# Editing a nanobody against a pyridoxamine 5'-phosphate oxidase family protein

The target is a bacterial protein of the pyridoxamine 5'-phosphate oxidase family. Its binding site spans loops, strands and helices, combining an arginine-rich patch with aromatic surfaces.

Target sequence: MEVTTFSDMQAEFLVRVNQAVYCNMATVDRHNRPRSRVMHPVWEGSTGWVISWPETPKFRHLAHNPQVSLAYLADPYKPVYVDATAEWLTDRAEQMRVWDYYKTVPPPMGFDPEPHYGSIDHHHFGLLRLIPWRIELYTLNGESVIWRQTSG

Starting nanobody (VHH) sequence: EVQLVESGGGLVQPGGSLRLSCAASGRGFSTYDMGWFRQAPGKGRELVASIDKDGDDTYYPDSVEGRFTISRDNAKRMVYLQMNSLRAEDTAVYYCAAYKEFGYLVRFYYWGQGTQVTVSS

Co-folded model of the target and the binder:
């Protein structure tokens, strides 16, 4: 089933991503090979936020190719697949807003980043914005639900 | 576990080159991502290069991109930092570190004691 607005899938999306909390994020390296690591996105509507250390190899992957694939696998028969573009955000006002937003999201998805970073001024603090163009609520033994971003 | 010992620091002229080495002892070296950090007097530690556990992917900040090269040899348990076109602002104690990423965290497991690099005429 395809839905035209994210809100039509949002409740089930949040159930599944809150159950898993962590996802695998695939990036494309400079040799066009997929590379993966565990990430902890916090979702605001259809936008994904990831606080992460930007000075890692994935920074060069995203500079090369901003396309990412996320997989949430709490129930292997009901995964969530997110196809998105990823961008490191340097806008300080948005960084501060999202830092505070993390604290408002209920655990285990949301958390207070301060114990881990000390403050938002930590020199390795980075913010990654995930803008999905396709989300699939895959269901092996039932109907899958697909949302695609319709850019205007 | 893993012990890290840096070597190769010293006094060098601006525009010169220096190669730092980090020798690892103990088990599990090949399972860590590795990085070189530097700390100038009165400043925090700054990452200058990182390399994944396989040696395939690297990162450099803009301040050293094109001048510094990290490499590793897992069979010899070595990490290297080739520093070219050195500048006065590269003067610092350089540290080798072993770390892992998980979610939003970078966890540092082991640090070397550091090696001094001084760039002056």
């Amino acid at each position: 089933m395809e839905v035209t607005t994210f809100s039509d899938m949002q409740a089930e999306f949040l159930v599944r991503v809150n159950q898993a909390v962590y996802c695998n994020m695939a990036t494309v390296d400079r040799h066009n090979r997929p590379r993966s690591r565990v990430m902890h996105p916090v979702w605001e509507g259809s936008t994904g936020w990831v606080i992460s250390w930007p000075e890692t190899p994935k920074f060069r992957h995203l500079a090369h190719n901003p396309q990412v694939s996320l997989a949430y696998l709490a129930d292997p028969y009901k995964p969530v697949y997110v196809d998105a573009t990823a961008e490191w955000l340097t806008d300080r006002a948005e960084q501060m807003r999202v830092w505070d937003y993390y604290k408002t999201v209920p655990p285990p998805m949301g958390f207070d980043p301060e114990p881990h970073y000390g403050s938002i001024d930590h020199h390795h603090f980075g913010l990654l914005r995930l803008i999905p163009w396709r989300i699939e609520l895959y269901t092996l033994n039932g109907e899958s639900v697909i949302w695609r971003q319709t850019s205007g | 576990e893993v012990q890290l010992v840096e070597s190769g620091g010293g006094l060098v002229q601006p525009g010169g080159s220096l190669r730092l080495s980090c020798a690892a002892s103990g088990r599990g070296f090949s399972t860590y991502d590795m990085g070189w950090f530097r700390q100038a007097p009165g400043k925090g530690r700054e990452l200058v290069a990182s390399i994944d556990k396989d040696g395939d992917d690297t990162y450099y900040p803009d301040s050293v991109e094109g001048r510094f090269t990290i490499s590793r040899d897992n069979a010899k348990r070595m990490v290297y930092l080739q520093m070219n076109s050195l500048r006065a602002e590269d003067t610092a104690v350089y540290y080798c570190a072993a770390y892992k990423e998980f979610g939003y965290l970078v966890r540092f497991y082991y640090w070397g004691q550091g090696t001094q690099v001084t760039v002056s005429s």

All structures and binding effects described here come from computational prediction, not from experiment. Residues are numbered sequentially along each chain, without an antibody numbering scheme.

In the starting model, the binder's CDR2 loop forms salt bridges to target Arg35 through Asp52, Asp54 and Asp57. In CDR3, Glu101 pairs with target Lys58, while Val106 and Phe108 lie against target Trp53. Each variant is built from and compared with the best design so far, called the reference. Edited residues always belong to the binder.

## Ser50Lys + Gly103Ser + Val106Phe

The Ser50Lys + Gly103Ser + Val106Phe variant is predicted to engage the target less strongly than the reference. Beforehand, Ser50 grazes target Glu55, Thr56 and Pro57, Gly103 shares a backbone hydrogen bond with target Val38, and Val106 touches target Trp53. Every replacement is larger, so crowding is possible, but the variant has no reliable pose to confirm it.

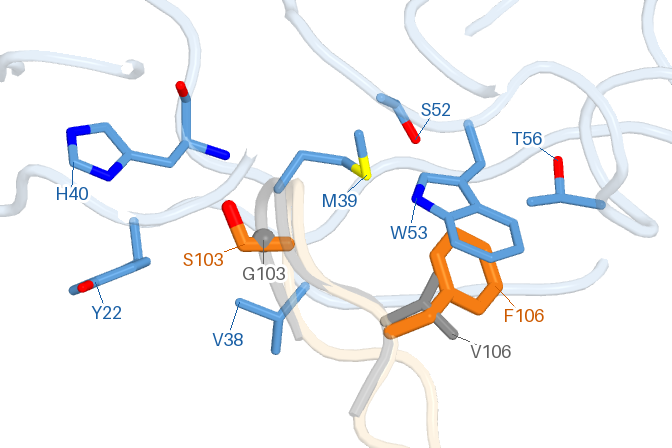
Gly103Ser and Val106Phe near target Val38 and Trp53, with old side chains gray, new ones orange and target residues blue. These views use one predicted model apiece and draw its polar contacts as dashes; the discussion ignores those that don't recur across predictions.

## Asp56Phe + Asp57Arg + Tyr59Ser

Asp56Phe + Asp57Arg + Tyr59Ser sharply lowers predicted affinity. In the reference, Asp57 forms salt bridges with target Arg30 and Arg35, the Asp56 backbone bonds to target Arg30, and Tyr59 rests on target Glu55 and Phe59. The new pose is uncertain, but removing acids and adding arginine beside a positive patch probably causes repulsion.

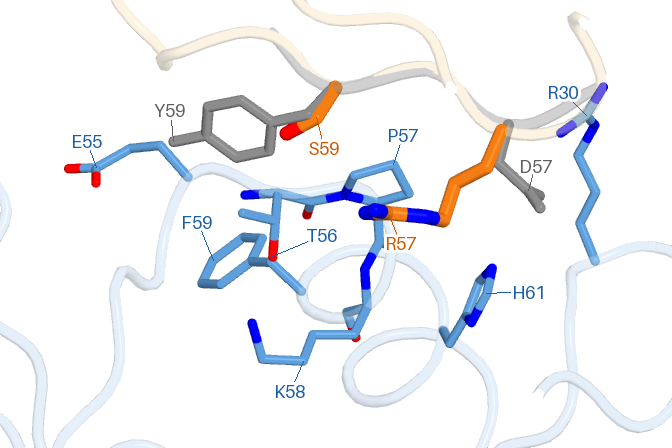
Asp57Arg and Tyr59Ser, overlaid on the earlier design's pose, near target Arg30, Glu55 and His61.

## Glu101His + Gly103Asn + Tyr104Phe

In a word, the prediction for Glu101His + Gly103Asn + Tyr104Phe is worse. The edits remove the charge facing target Lys58, enlarge the glycine beside target Val38 and delete the hydroxyl of a tyrosine that bonds to target His116. Without a dependable pose, the cause remains open.

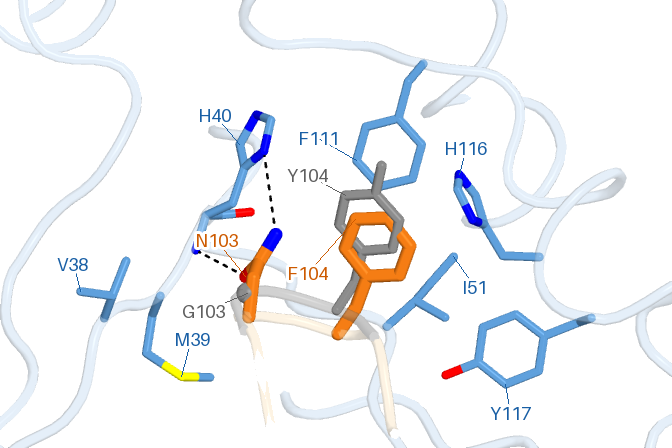
Tyr104Phe and Gly103Asn beside target Val38, His40 and His116.

## Tyr99Ile + Glu101His + Tyr104His

After Tyr99Ile + Glu101His + Tyr104His, the modelled interface is plausibly far less stable. Tyr99 only brushes target Pro57, whereas Glu101 engages target Thr56 and Lys58, and Tyr104 contacts target His40, Phe111 and His116. Loss of the acid may again contribute, although this variant cannot be placed with confidence either.

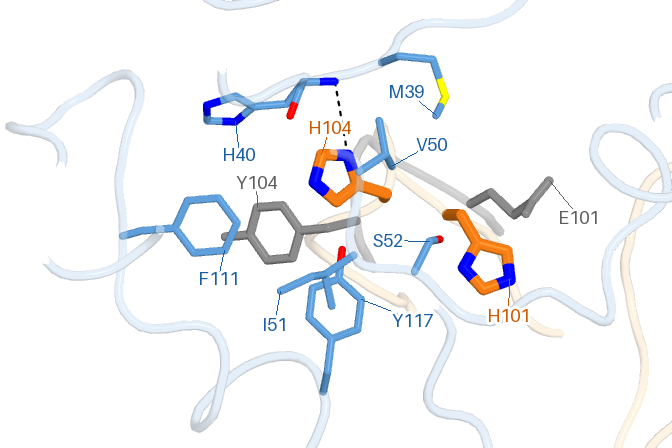
Tyr104His and Glu101His with target His40, Ile51 and Phe111.

## Tyr104Gly

The Tyr104Gly variant is predicted to bind more strongly and becomes the reference. Position 104 gives up its ring contacts with target His40, Phe111 and His116, and its backbone now hydrogen-bonds to target Ser52 and the backbone of target Trp53. Binder Leu105 also gains contact with target Tyr117. Glycine's small size and flexibility probably let CDR3 settle into a better fit.

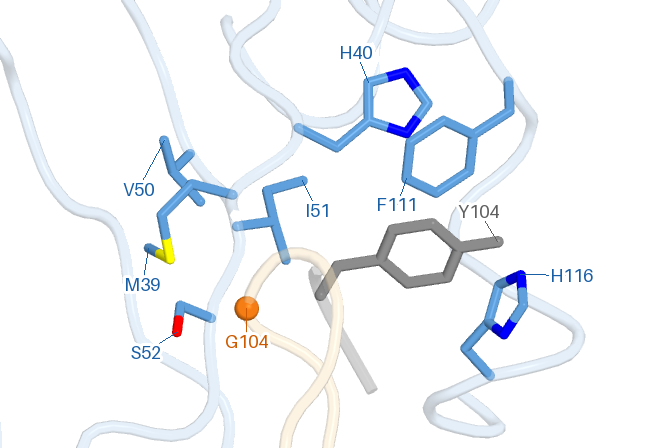
Tyr104Gly among target His40, Ser52, Phe111 and His116.

## Asp56Glu

Asp56Glu leaves predicted affinity about unchanged and is not carried forward. The longer acid keeps the salt bridge to target Arg33, and the residue adds a salt bridge and a backbone hydrogen bond to target Arg30. The cost of desolvating and ordering a flexible side chain may offset these additions.

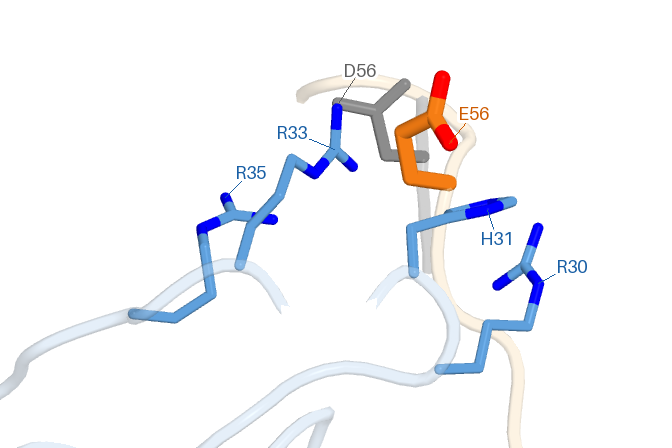
Asp56Glu beside target Arg30, Arg33 and Arg35.

## Asp54Leu + Asp57Glu + Tyr59Phe

The computed effect of Asp54Leu + Asp57Glu + Tyr59Phe is essentially neutral, so the reference stands. Positions 54 and 57 lose their salt bridges to target Arg35, but Glu57 still contacts target Pro57 and hydrogen-bonds to target His61. Phe59 preserves the packing against target Glu55 and Phe59. Those particular salt bridges appear dispensable in this combination.

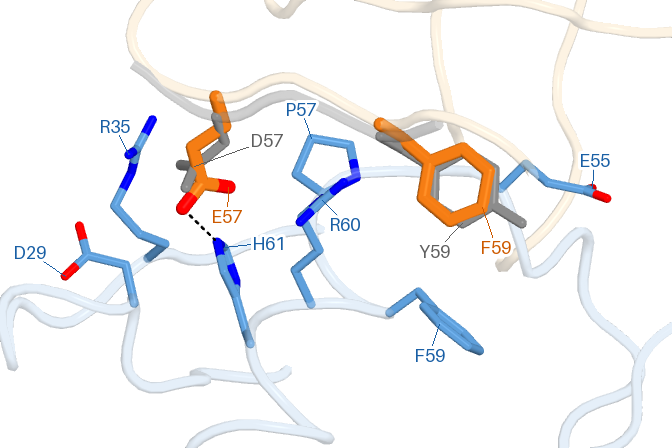
Asp57Glu and Tyr59Phe near target Arg35, Glu55, Phe59 and His61.

## Ser50Arg + Asp52Pro + Tyr59Ile

With Ser50Arg + Asp52Pro + Tyr59Ile, the interface is expected to be less stable. Arg50 reaches target Trp53 and bonds to the backbone of target Glu55, while Ile59 exchanges contact with target Phe59 for target Thr56 and Pro57. Pro52, however, forfeits the salt bridge to target Arg35. That loss, or proline's constraint on CDR2, may outweigh the new contacts.

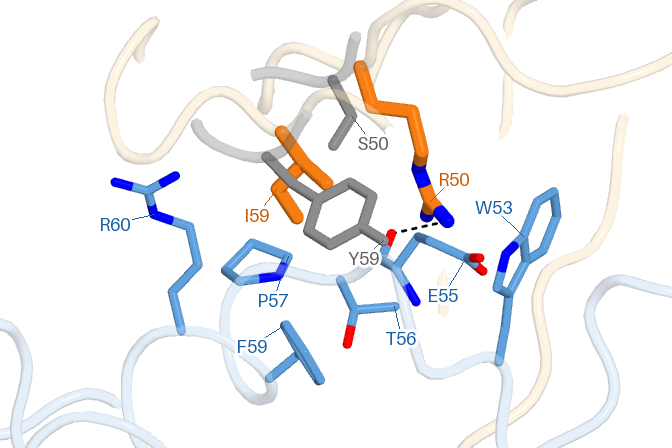
Tyr59Ile and Ser50Arg against target Trp53, Glu55 and Pro57.

## Gly103Ala

The Gly103Ala variant is predicted to engage the target about as strongly as the reference, which stays in place. Alanine retains the backbone hydrogen bond with target Val38 and adds contact with target Met39. A methyl group seems to fit here without a clear benefit of its own.

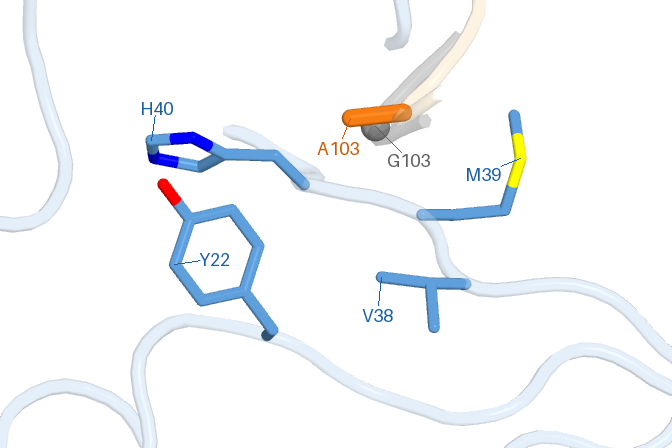
Gly103Ala next to target Val38 and Met39.

## Asp52Pro + Tyr59Trp + Phe108His

Asp52Pro + Tyr59Trp + Phe108His reduces computed affinity. Trp59 keeps the tyrosine's packing partners, but binder positions 52 and 57 both lose their salt bridges to target Arg35. The more polar His108 also fails to hold phenylalanine's contact with target Trp53. Either deficit could explain the decline.

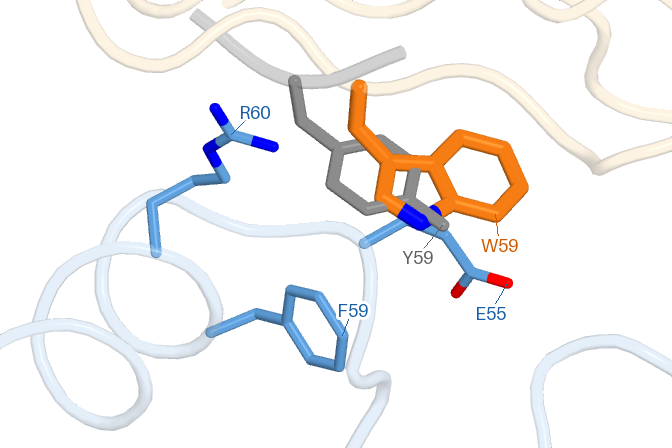
Tyr59Trp beside target Glu55, Phe59 and Arg60.

## Glu101Asp + Phe108Leu

In short, Glu101Asp + Phe108Leu is worse for predicted binding. Asp101 still pairs with target Lys58, but the shorter side chain no longer lies along target Thr56 and Lys58. Leu108 touches target Trp53 without offering an aromatic face. Poorer packing at either position is a plausible cause.

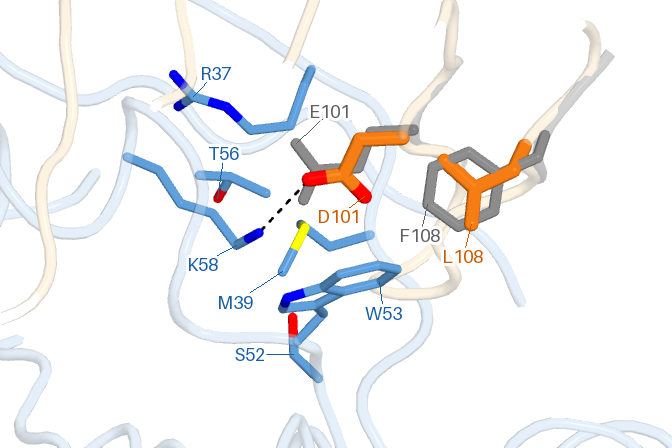
Glu101Asp and Phe108Leu near target Trp53, Thr56 and Lys58.

## Tyr59Gln + Leu105Met

After Tyr59Gln + Leu105Met, the modelled interface is plausibly more stable, and both edits join Gly104 in the reference. Gln59 replaces ring packing on target Phe59 with hydrogen bonds to target Arg60 and the backbone of target Pro54. Met105 keeps contact with target Tyr117 but not His116.

Elsewhere, binder Leu47 engages target His124 and binder Ser50 bonds to the backbone of target Glu55, while Gly104 loses its bond to target Trp53. The gain may reflect a broader resettling and cannot be assigned to either edit.

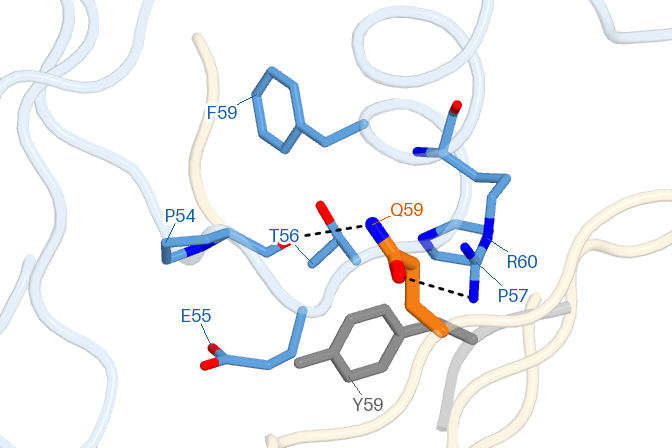
Tyr59Gln among target Pro54, Glu55 and Arg60.

## Gln59Gly + Gly103Ala + Arg107Ile

The Gln59Gly + Gly103Ala + Arg107Ile variant is predicted to bind more strongly, and all three edits enter the reference. Ala103 keeps the bond to target Val38, nestles against target Tyr22 and Met39, and adds a backbone hydrogen bond to target Tyr117. Gly59 surrenders glutamine's hydrogen bonds, and position 107 has no persistent target contact before or after. Since Gly103Ala alone is neutral in the earlier background, the contacts do not fully explain the gain.

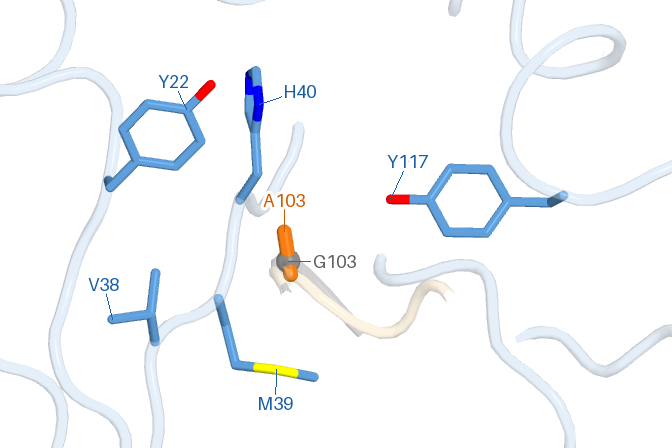
Gly103Ala with target Tyr22, Val38, Met39 and Tyr117.

## Gly104Tyr

Gly104Tyr greatly lowers predicted affinity. The restored tyrosine contacts target Ile51, Phe111 and His116, but the backbone bond to target Ser52 disappears. Binder Ala103 loses its bond to target Tyr117, and binder Ser50 and Asp52 lose their packing against target Pro57. This isolated reversal suggests that the bulky ring disturbs the fit well beyond its own position.

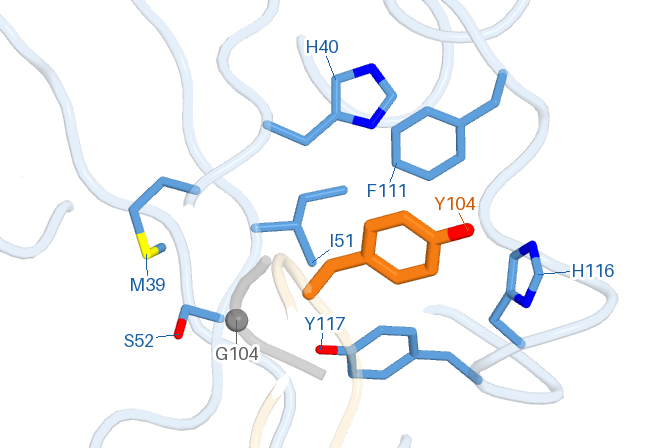
Gly104Tyr among target Ile51, Ser52, Phe111 and His116.

## Asp52Ser + Ala103Pro

The prediction for Asp52Ser + Ala103Pro is, in brief, far worse. In the reference, Asp52 rests on target Pro57 and the Ala103 backbone bonds to target Val38 and Tyr117. Proline lacks an amide hydrogen and restricts the backbone, which could disrupt this arrangement. No trustworthy pose emerges, however, and Asp52Ser may also contribute.

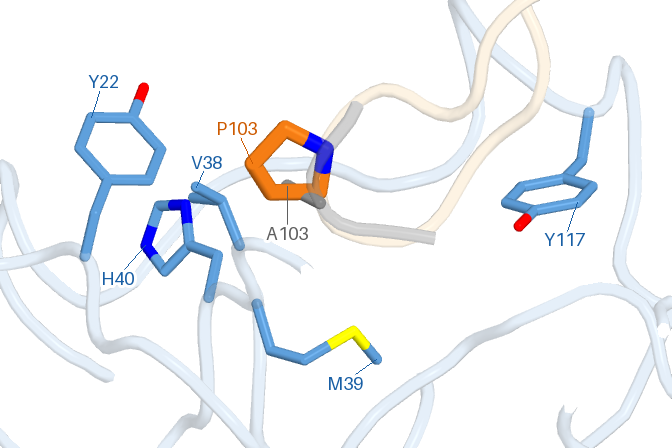
Ala103Pro near target Tyr22, Val38 and Tyr117.

## Tyr59Gly + Gly103Ala + Tyr104Gly + Leu105Met + Arg107Ile

The best design overall is the reference established by Gln59Gly + Gly103Ala + Arg107Ile, which also carries Tyr104Gly and Leu105Met. Its predicted binding is far better than that of the starting nanobody, and its interface is modelled with confidence.

Final sequence: EVQLVESGGGLVQPGGSLRLSCAASGRGFSTYDMGWFRQAPGKGRELVASIDKDGDDTGYPDSVEGRFTISRDNAKRMVYLQMNSLRAEDTAVYYCAAYKEFAGMVIFYYWGQGTQVTVSS

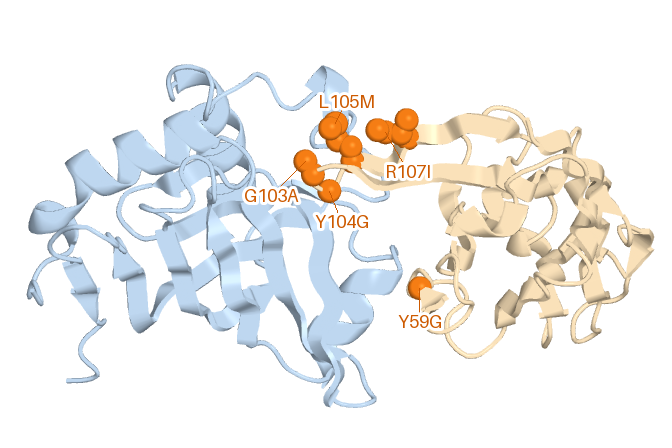
The final complex, with the target pale blue, the binder pale orange and side chains that differ from the start as orange spheres.

## What the target wants from a binder

The predictions favor a CDR3 that approaches closely enough to hydrogen-bond through its backbone. Glycine at binder position 104, next to target Ser52, has the clearest support, and glycine or alanine suits position 103 beside target Val38. Nonpolar side chains surround these bonds: binder Phe102 meets target Tyr22 and Val38, Met105 meets target His116 and Tyr117, and binder Phe37, Val106 and Phe108 cover target Trp53.

The favored designs also keep Glu101 opposite target Lys58 and an acidic CDR2 facing target Arg30, Arg33 and Arg35, although not every salt bridge matters. Binder position 59 needs no aromatic ring.

Above all, the predictions argue against tyrosine at binder position 104. More tentatively, because these edits occur only in combinations, they disfavor proline at 52 or 103, arginine at 57, and replacement of Glu101 or Phe108.